# A nanobody against NrdH-redoxin from Micrococcales

A phenylalanine on a helix of the target, NrdH-redoxin, lay at the centre of the site, surrounded by nanobody side chains. These structures and outcomes all reflect a prediction model's reading of the interface, not experiments.

Target: MWSGRRGRHTSWARAQELLGSGHAVVLWKPGCFYCERLMLQIGKDARVTWVNVWRDDAAQTRVRALNGGDELTPTVLIGEEALRNPSARELRNRLGSAEPGRAERPAQS

Starting nanobody: EVQLVESGGGLVQPGGSLRLSCAASDYTLRAYLRGWYRQAPGKGREFVAAIEDDGSTFYADSVKGRFTISRDNSKNTVYLQMNSLRAEDTAVYYCAAARGENNWSAYWGQGTQVTVSS

Folding the sequences together gives this model.
Amino acid sequence: MWSGRRGRHTSWARAQELLGSGHAVVLWKPGCFYCERLMLQIGKDARVTWVNVWRDDAAQTRVRALNGGDELTPTVLIGEEALRNPSARELRNRLGSAEPGRAERPAQS
Amino acid sequence: EVQLVESGGGLVQPGGSLRLSCAASDYTLRAYLRGWYRQAPGKGREFVAAIEDDGSTFYADSVKGRFTISRDNSKNTVYLQMNSLRAEDTAVYYCAAARGENNWSAYWGQGTQVTVSS
């Protein structure tokens, strides 16, 4: 791992074990400016795990399957959802909503 | 076809400065995000800096405070001002552009060599 890279980085196989309520997996690649931005903004969050799709063939297959054949990154898996290029704010909001025991919020317009 | 042409590389002493330029030859590529990567000998490609279409910037931790990315839209050119250079900044510097709407593809320049040596 390069100096200055934030967060937990694992294989797809290990990251799949972490999928569930309150945890997210980010599929990313080094040539993606938006991946670098998200990592700088949220990479220290313990609920977020990073998988480099250029070093993990299963992750590359998954990101392409999720995006109609395109290698669209960052793609974030949380619960049963896939978020395409979410902001750090959007991702934090989804992580907060997925925590166990949190009261349901009223619908809002 | 999109062509990105880097210039401004060279040999410089530690503590010195260089300014890299990246001109885009195809103005129909109004890149939504422009930036720089670098690759040192025997190492993988490393993110350096980027500038978005709204002027927002972000930097790798290793260069923050020393490097400044900027742009001149009238010349379709992005600049990287590199100050307080160190030996570890020695690399081929590549400029890149990515469409902001889908960000899955990037266009790359041929690279310019920066060497920081006594």

Numbering is sequential along each chain. The binder's Leu33, Tyr37, Phe47, Ala50, Phe58 and Ala96 enclosed that residue, target Phe33, while binder Glu52 and Asp61 formed salt bridges with target Arg37 and Arg6. All replacements were in the binder, each set made on the best sequence so far, the working design.

## 1. Positions 58, 100 and 103

The first design combined p.Phe58Glu, p.Gly100Trp and p.Asn103Gln. Phe58, in CDR2, had packed against target Phe33, Arg37 and Leu40. In CDR3, Gly100 had grazed target Tyr34, while Asn103 leaned on that ring and hydrogen-bonded to target Asn85 and the Thr73 backbone.

The trio was a large predicted loss for binding. No reliable pose emerged; putting a charge in place of a packed ring was one plausible cause.

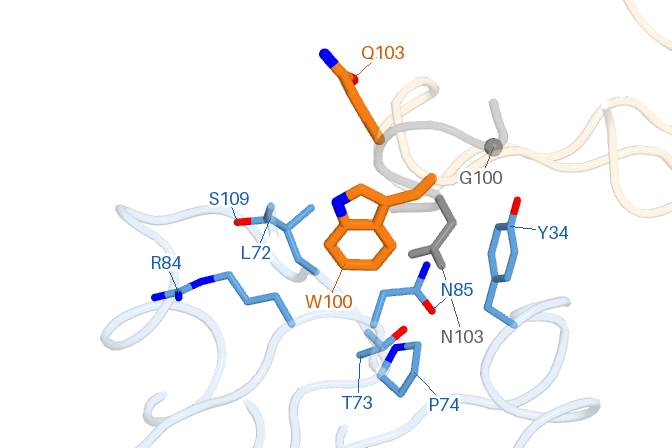
The p.Gly100Trp and p.Asn103Gln replacements near target Tyr34, Thr73 and Asn85, with old side chains gray, new ones orange and target residues blue. The close-ups each come from a single predicted structure, whose polar contacts are dashed; the text goes by what most predictions agree on, which may be fewer bonds.

## 2. Positions 31, 32 and 104

Next came p.Ala31Leu, p.Tyr32Ala and p.Trp104Ser. Neither CDR1 residue had made steady contact; Trp104 had rested on target Leu72 and hydrogen-bonded through its backbone to Lys29.

This binder gained predicted affinity and became the working design. Leu31 made no steady contact, Ala32 brushed target Tyr34, and Ser104 hydrogen-bonded to the target's Glu71 backbone. These modest contacts did not identify which replacement helped.

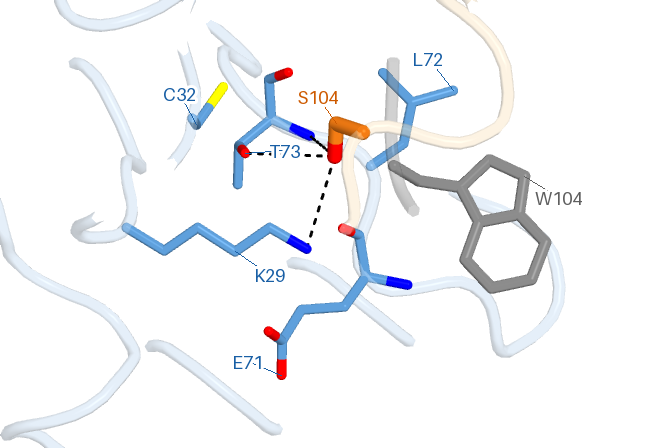
The p.Trp104Ser replacement beside target Lys29, Glu71 and Leu72.

## 3. Positions 35, 59 and 96

This design carried p.Gly35Tyr, p.Tyr59Phe and p.Ala96Met. Gly35 had skimmed target Phe33, Ala96 had packed against it, and Tyr59 had just reached target Leu40.

Against the working design, the variant was predicted to bind far more weakly. It could not be placed confidently, perhaps because two bulky side chains crowded the space for the target's ring.

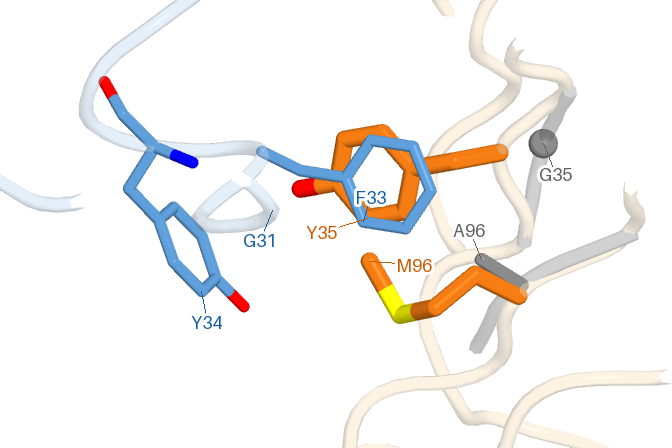
The p.Gly35Tyr and p.Ala96Met replacements overlaid on the earlier pose, near target Gly31, Phe33 and Tyr34.

## 4. Positions 34, 58 and 96

Here p.Arg34Lys accompanied p.Phe58Asn and p.Ala96Ile. Target Phe33 had been touched lightly by Arg34 and closely by Ala96 and Phe58, the latter also covering target Glu36, Arg37 and Leu40.

The modelled complex was strongly destabilized, with no dependable pose. Either the lost aromatic surface or the branched isoleucine could have been responsible.

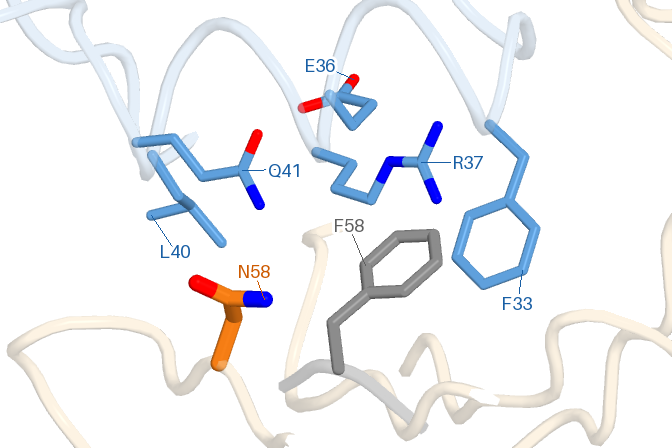
The p.Phe58Asn replacement near target Phe33, Glu36, Arg37 and Leu40.

## 5. Positions 33, 58 and 97

The replacements were p.Leu33Tyr, p.Phe58Gln and p.Ala97Leu. Leu33 had lain against target Phe33 and Tyr34, Phe58 along the same helix, and Ala97 at the edge of target Phe33.

The variant showed much poorer predicted binding and no settled pose. A polar residue had again displaced the ring at 58, although the two enlargements may also have hurt.

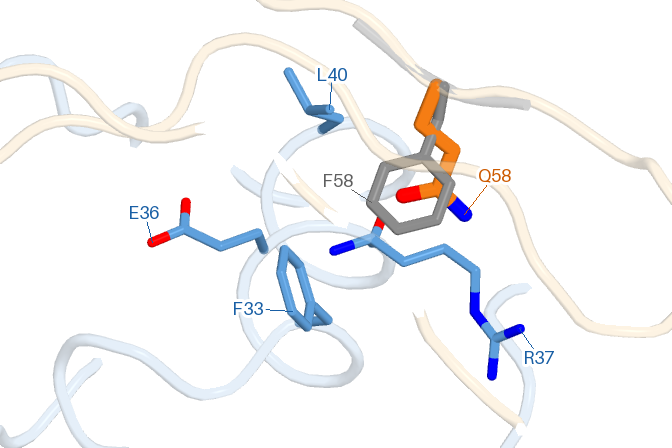
The p.Phe58Gln replacement overlaid on the earlier pose, beside target Phe33, Glu36, Arg37 and Leu40.

## 6. Positions 33, 101 and 106

This design brought together p.Leu33Val, p.Glu101Met and p.Ala106Thr. Leu33 had contacted both target rings, Glu101 only Tyr34, and Ala106 had grazed target Gly31.

The model expected improved binding, and all three were carried forward. Val33 retained both rings, Met101 spread across target Tyr34, Leu72, Arg84 and Asn85, and Thr106 hydrogen-bonded to the target's Gly31 backbone. Threonine supplied a hydroxyl that alanine lacked, but its contribution was not isolated.

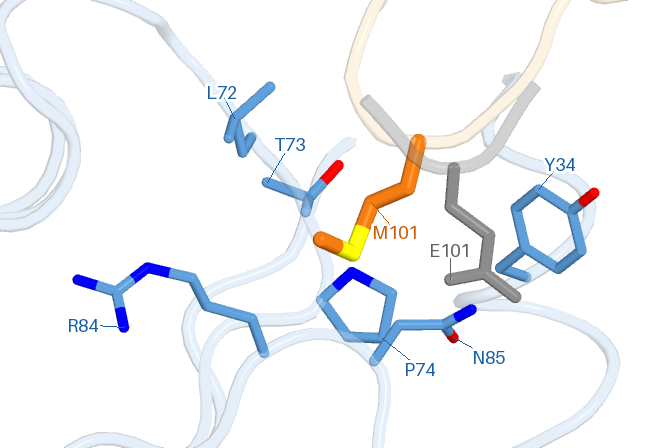
The p.Glu101Met replacement among target Tyr34, Leu72, Arg84 and Asn85.

## 7. Position 102

The single replacement p.Asn102Val altered a CDR3 residue that had lightly touched target Leu72.

It was predicted to be roughly binding-neutral and was not kept. Val102 met target Asp70, and binder Trp108 gained contact with target Gly31, apparently to little advantage.

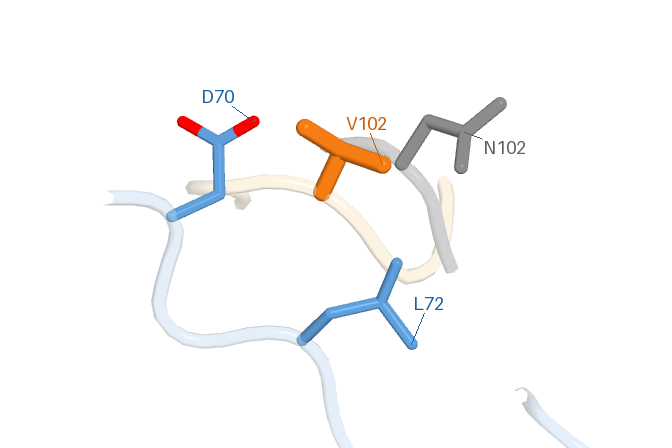
The p.Asn102Val replacement near target Asp70 and Leu72.

## 8. Positions 50, 97 and 98

Three alanines changed through p.Ala50Ser, p.Ala97Pro and p.Ala98Ser. Ala50 had packed against target Phe33, which the others only brushed.

Compared with the working design, this binder lost a great deal of predicted affinity and lacked a credible pose. Hydroxyls may have suited the hydrophobic ring poorly, or proline may have distorted the base of CDR3.

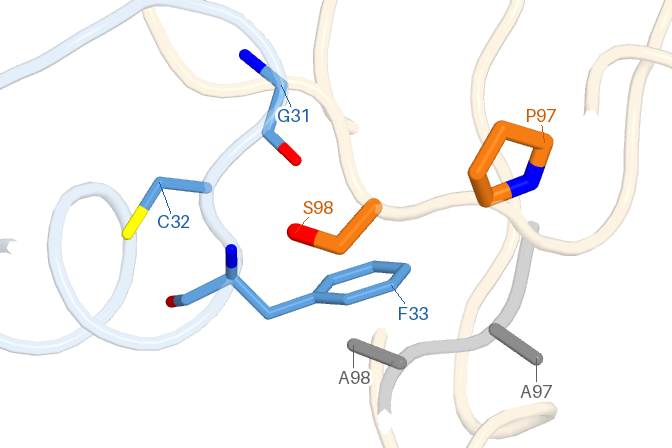
The p.Ala97Pro and p.Ala98Ser replacements overlaid on the earlier pose, near target Gly31, Cys32 and Phe33.

## 9. Position 58

On its own, p.Phe58Ser removed a ring that had covered target Phe33, Glu36 and Arg37.

The variant was predicted to bind more weakly than the working design. Ser58 only skimmed target Arg37 and Leu40, suggesting that this stretch of helix needed a broad packing surface.

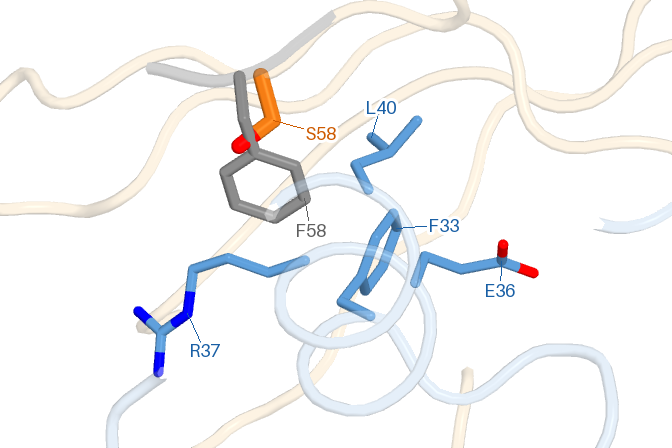
The p.Phe58Ser replacement facing target Phe33, Glu36, Arg37 and Leu40.

## 10. Positions 35, 100 and 104

This design paired p.Gly35Asp and p.Gly100Pro with p.Ser104Ile. The old residues had made glancing contact with target Phe33, Tyr34 and Lys29, respectively.

The modelled complex was severely destabilized and its pose uncertain. A carboxylate beside the target's phenylalanine or a stiffened CDR3 might have explained it.

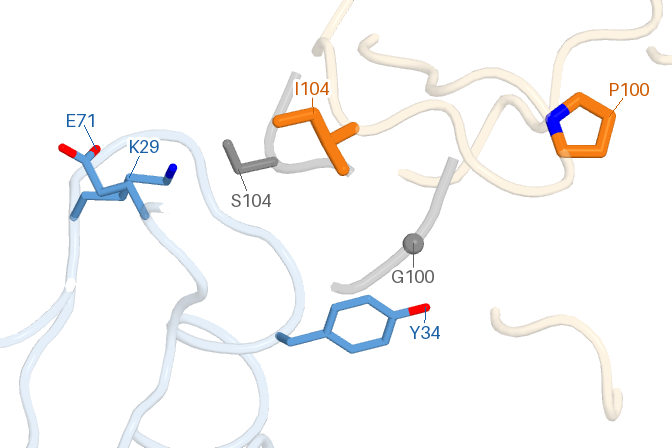
The p.Gly100Pro and p.Ser104Ile replacements overlaid on the earlier pose, near target Lys29, Tyr34 and Glu71.

## 11. Position 101

With p.Met101Asp, a short acid replaced the side chain spanning target Tyr34, Leu72, Arg84 and Asn85.

Predicted binding was essentially unchanged, and methionine stayed. Asp101 had no steady contact, while binder Asn103 reached target Asp70. Methionine's packing therefore seemed dispensable, making it a doubtful explanation for the gain in design 6.

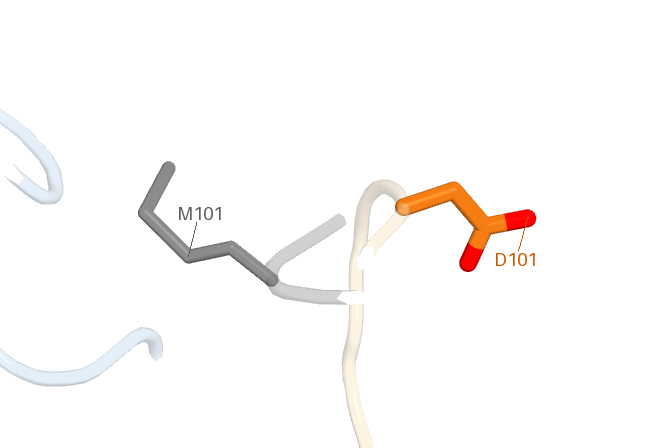
The p.Met101Asp replacement, with the old binder overlaid on the new pose and no target residue close enough to draw.

## 12. Position 58

The replacement p.Phe58Trp enlarged the ring lying against target Phe33, Glu36 and Arg37.

The model anticipated improved binding, and this became the working design. Trp58 packed against target Phe33, Tyr34 and Arg37 and hydrogen-bonded to the Phe33 backbone. Binder Glu52 gained packing and a hydrogen bond with target Tyr34, and binder Trp108 met target Gly31. The indole probably helped by combining a wider face with an NH donor.

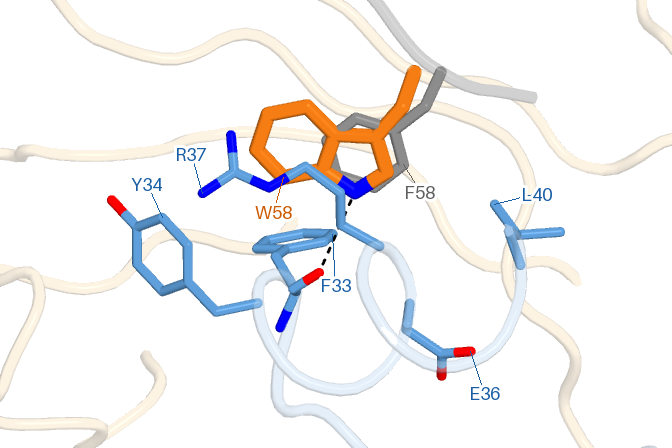
The p.Phe58Trp replacement beside target Phe33, Tyr34 and Arg37.

## 13. Positions 34, 35 and 106

Next were p.Arg34Tyr, p.Gly35Pro and p.Thr106Asp. Arg34 and Gly35 had bordered target Phe33; Thr106 had hydrogen-bonded to the target's Gly31 backbone.

Together they were a predicted loss for binding. The new tyrosine made no steady contact, Pro35 grazed target Phe33, and Asp106 lost the hydrogen bond. The pose shifted: binder Glu52 reached target Phe33 and Trp58 reached Leu40 and Gln41, but binder Tyr37 lost target Trp2, Phe33 and Glu36, which may have outweighed those gains.

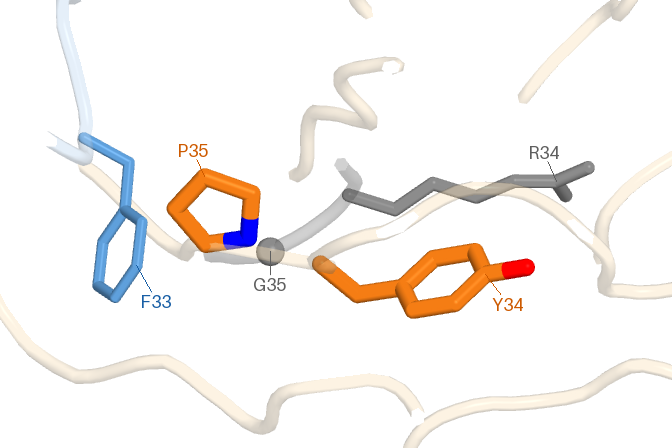
The p.Arg34Tyr and p.Gly35Pro replacements near target Phe33.

## 14. Position 102

With p.Asn102Tyr, a ring replaced the amide now resting on target Leu72.

The binder showed no appreciable change in predicted affinity, so asparagine remained. Tyr102 covered target Leu72, Arg84 and Asn85, and binder Asn103 met target Cys32. As with valine, new contacts here seemed to count for little.

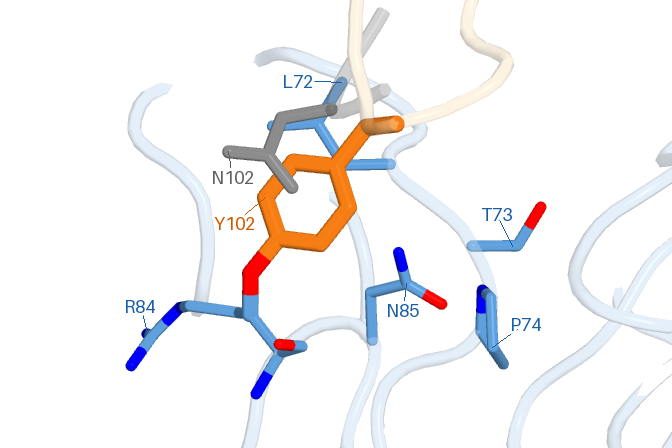
The p.Asn102Tyr replacement beside target Leu72, Arg84 and Asn85.

## 15. Position 104

The replacement p.Ser104Tyr enlarged a residue by then only brushing target Lys29 and Glu71.

Variant and working design were predicted to bind about equally, and serine was retained. Tyr104 packed against target Asp70, suggesting room for bulk but no need for it.

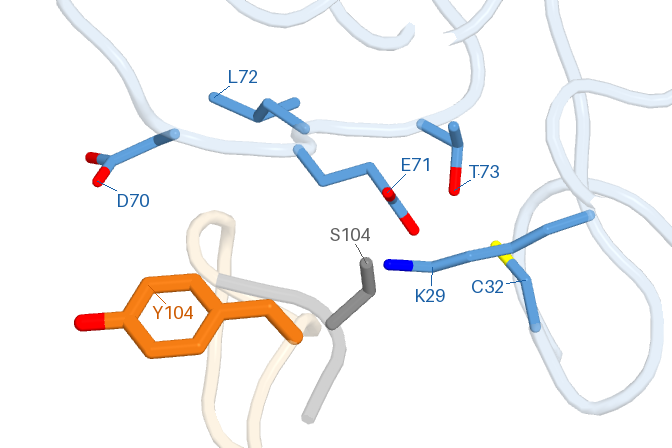
The p.Ser104Tyr replacement near target Lys29, Asp70 and Glu71.

## 16. Positions 35, 59 and 104

This design combined p.Gly35Asn, p.Tyr59Phe and p.Ser104Pro. Gly35 had grazed target Phe33, Tyr59 target Leu40, and Ser104 target Lys29 and Glu71.

The modelled complex was greatly destabilized. Asn35 and Phe59 kept their light contacts, while Pro104 made no steady one. In a shifted pose, binder Glu52 met target Phe33 and Trp58 met Gln41, but binder Val33 left target Tyr34, and binder Tyr37 lost target Phe33 and its hydrogen bond to Glu36. The resemblance to design 13 implicated position 35 without proving it.

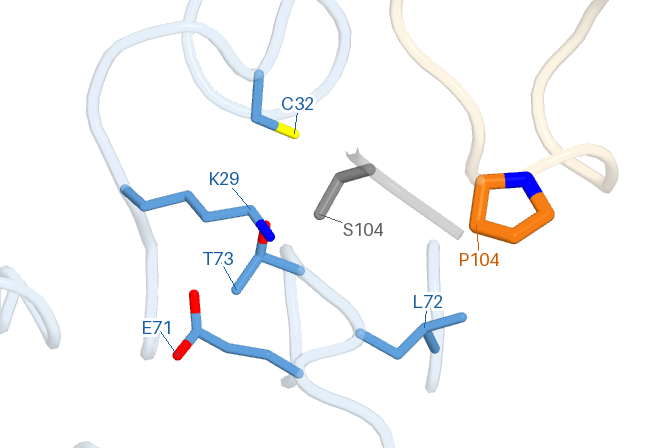
The p.Ser104Pro replacement near target Lys29, Glu71 and Leu72.

## What the target wanted

Design 12 was the overall best, with a confidently modelled interface and far better predicted binding than the start. It carried p.Ala31Leu, p.Tyr32Ala, p.Leu33Val, p.Phe58Trp, p.Glu101Met, p.Trp104Ser and p.Ala106Thr.

Final nanobody: EVQLVESGGGLVQPGGSLRLSCAASDYTLRLAVRGWYRQAPGKGREFVAAIEDDGSTWYADSVKGRFTISRDNSKNTVYLQMNSLRAEDTAVYYCAAARGMNNSSTYWGQGTQVTVSS

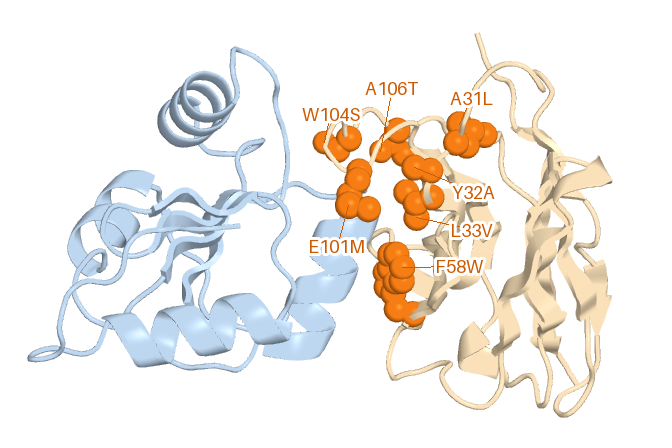
The final complex, with the target pale blue, the binder pale orange and side chains differing from the start as orange spheres.

The predictions favored enclosing target Phe33 with aromatics at binder positions 37, 47 and 58, valine at 33, and alanines at 50 and 96. The clearest preference was for tryptophan at 58, the only gain traced to one replacement.

Polar contacts surrounded this core: binder Glu52 with target Tyr34 and Arg37, Asp61 with Arg6, Tyr37 with Glu36, and Thr106 with the Gly31 backbone. The backbone of binder Gly44 and Arg45 also held the target's N-terminus. Of these binder residues, only 106 was varied. Positions 101, 102 and 104 tolerated quite different side chains without predicted benefit.

The predictions argued against small or polar residues in place of the ring at 58. They also disfavored replacing binder Gly35, enlarging Ala96 or Ala97, and putting proline in CDR3, although those changes were only tested alongside others.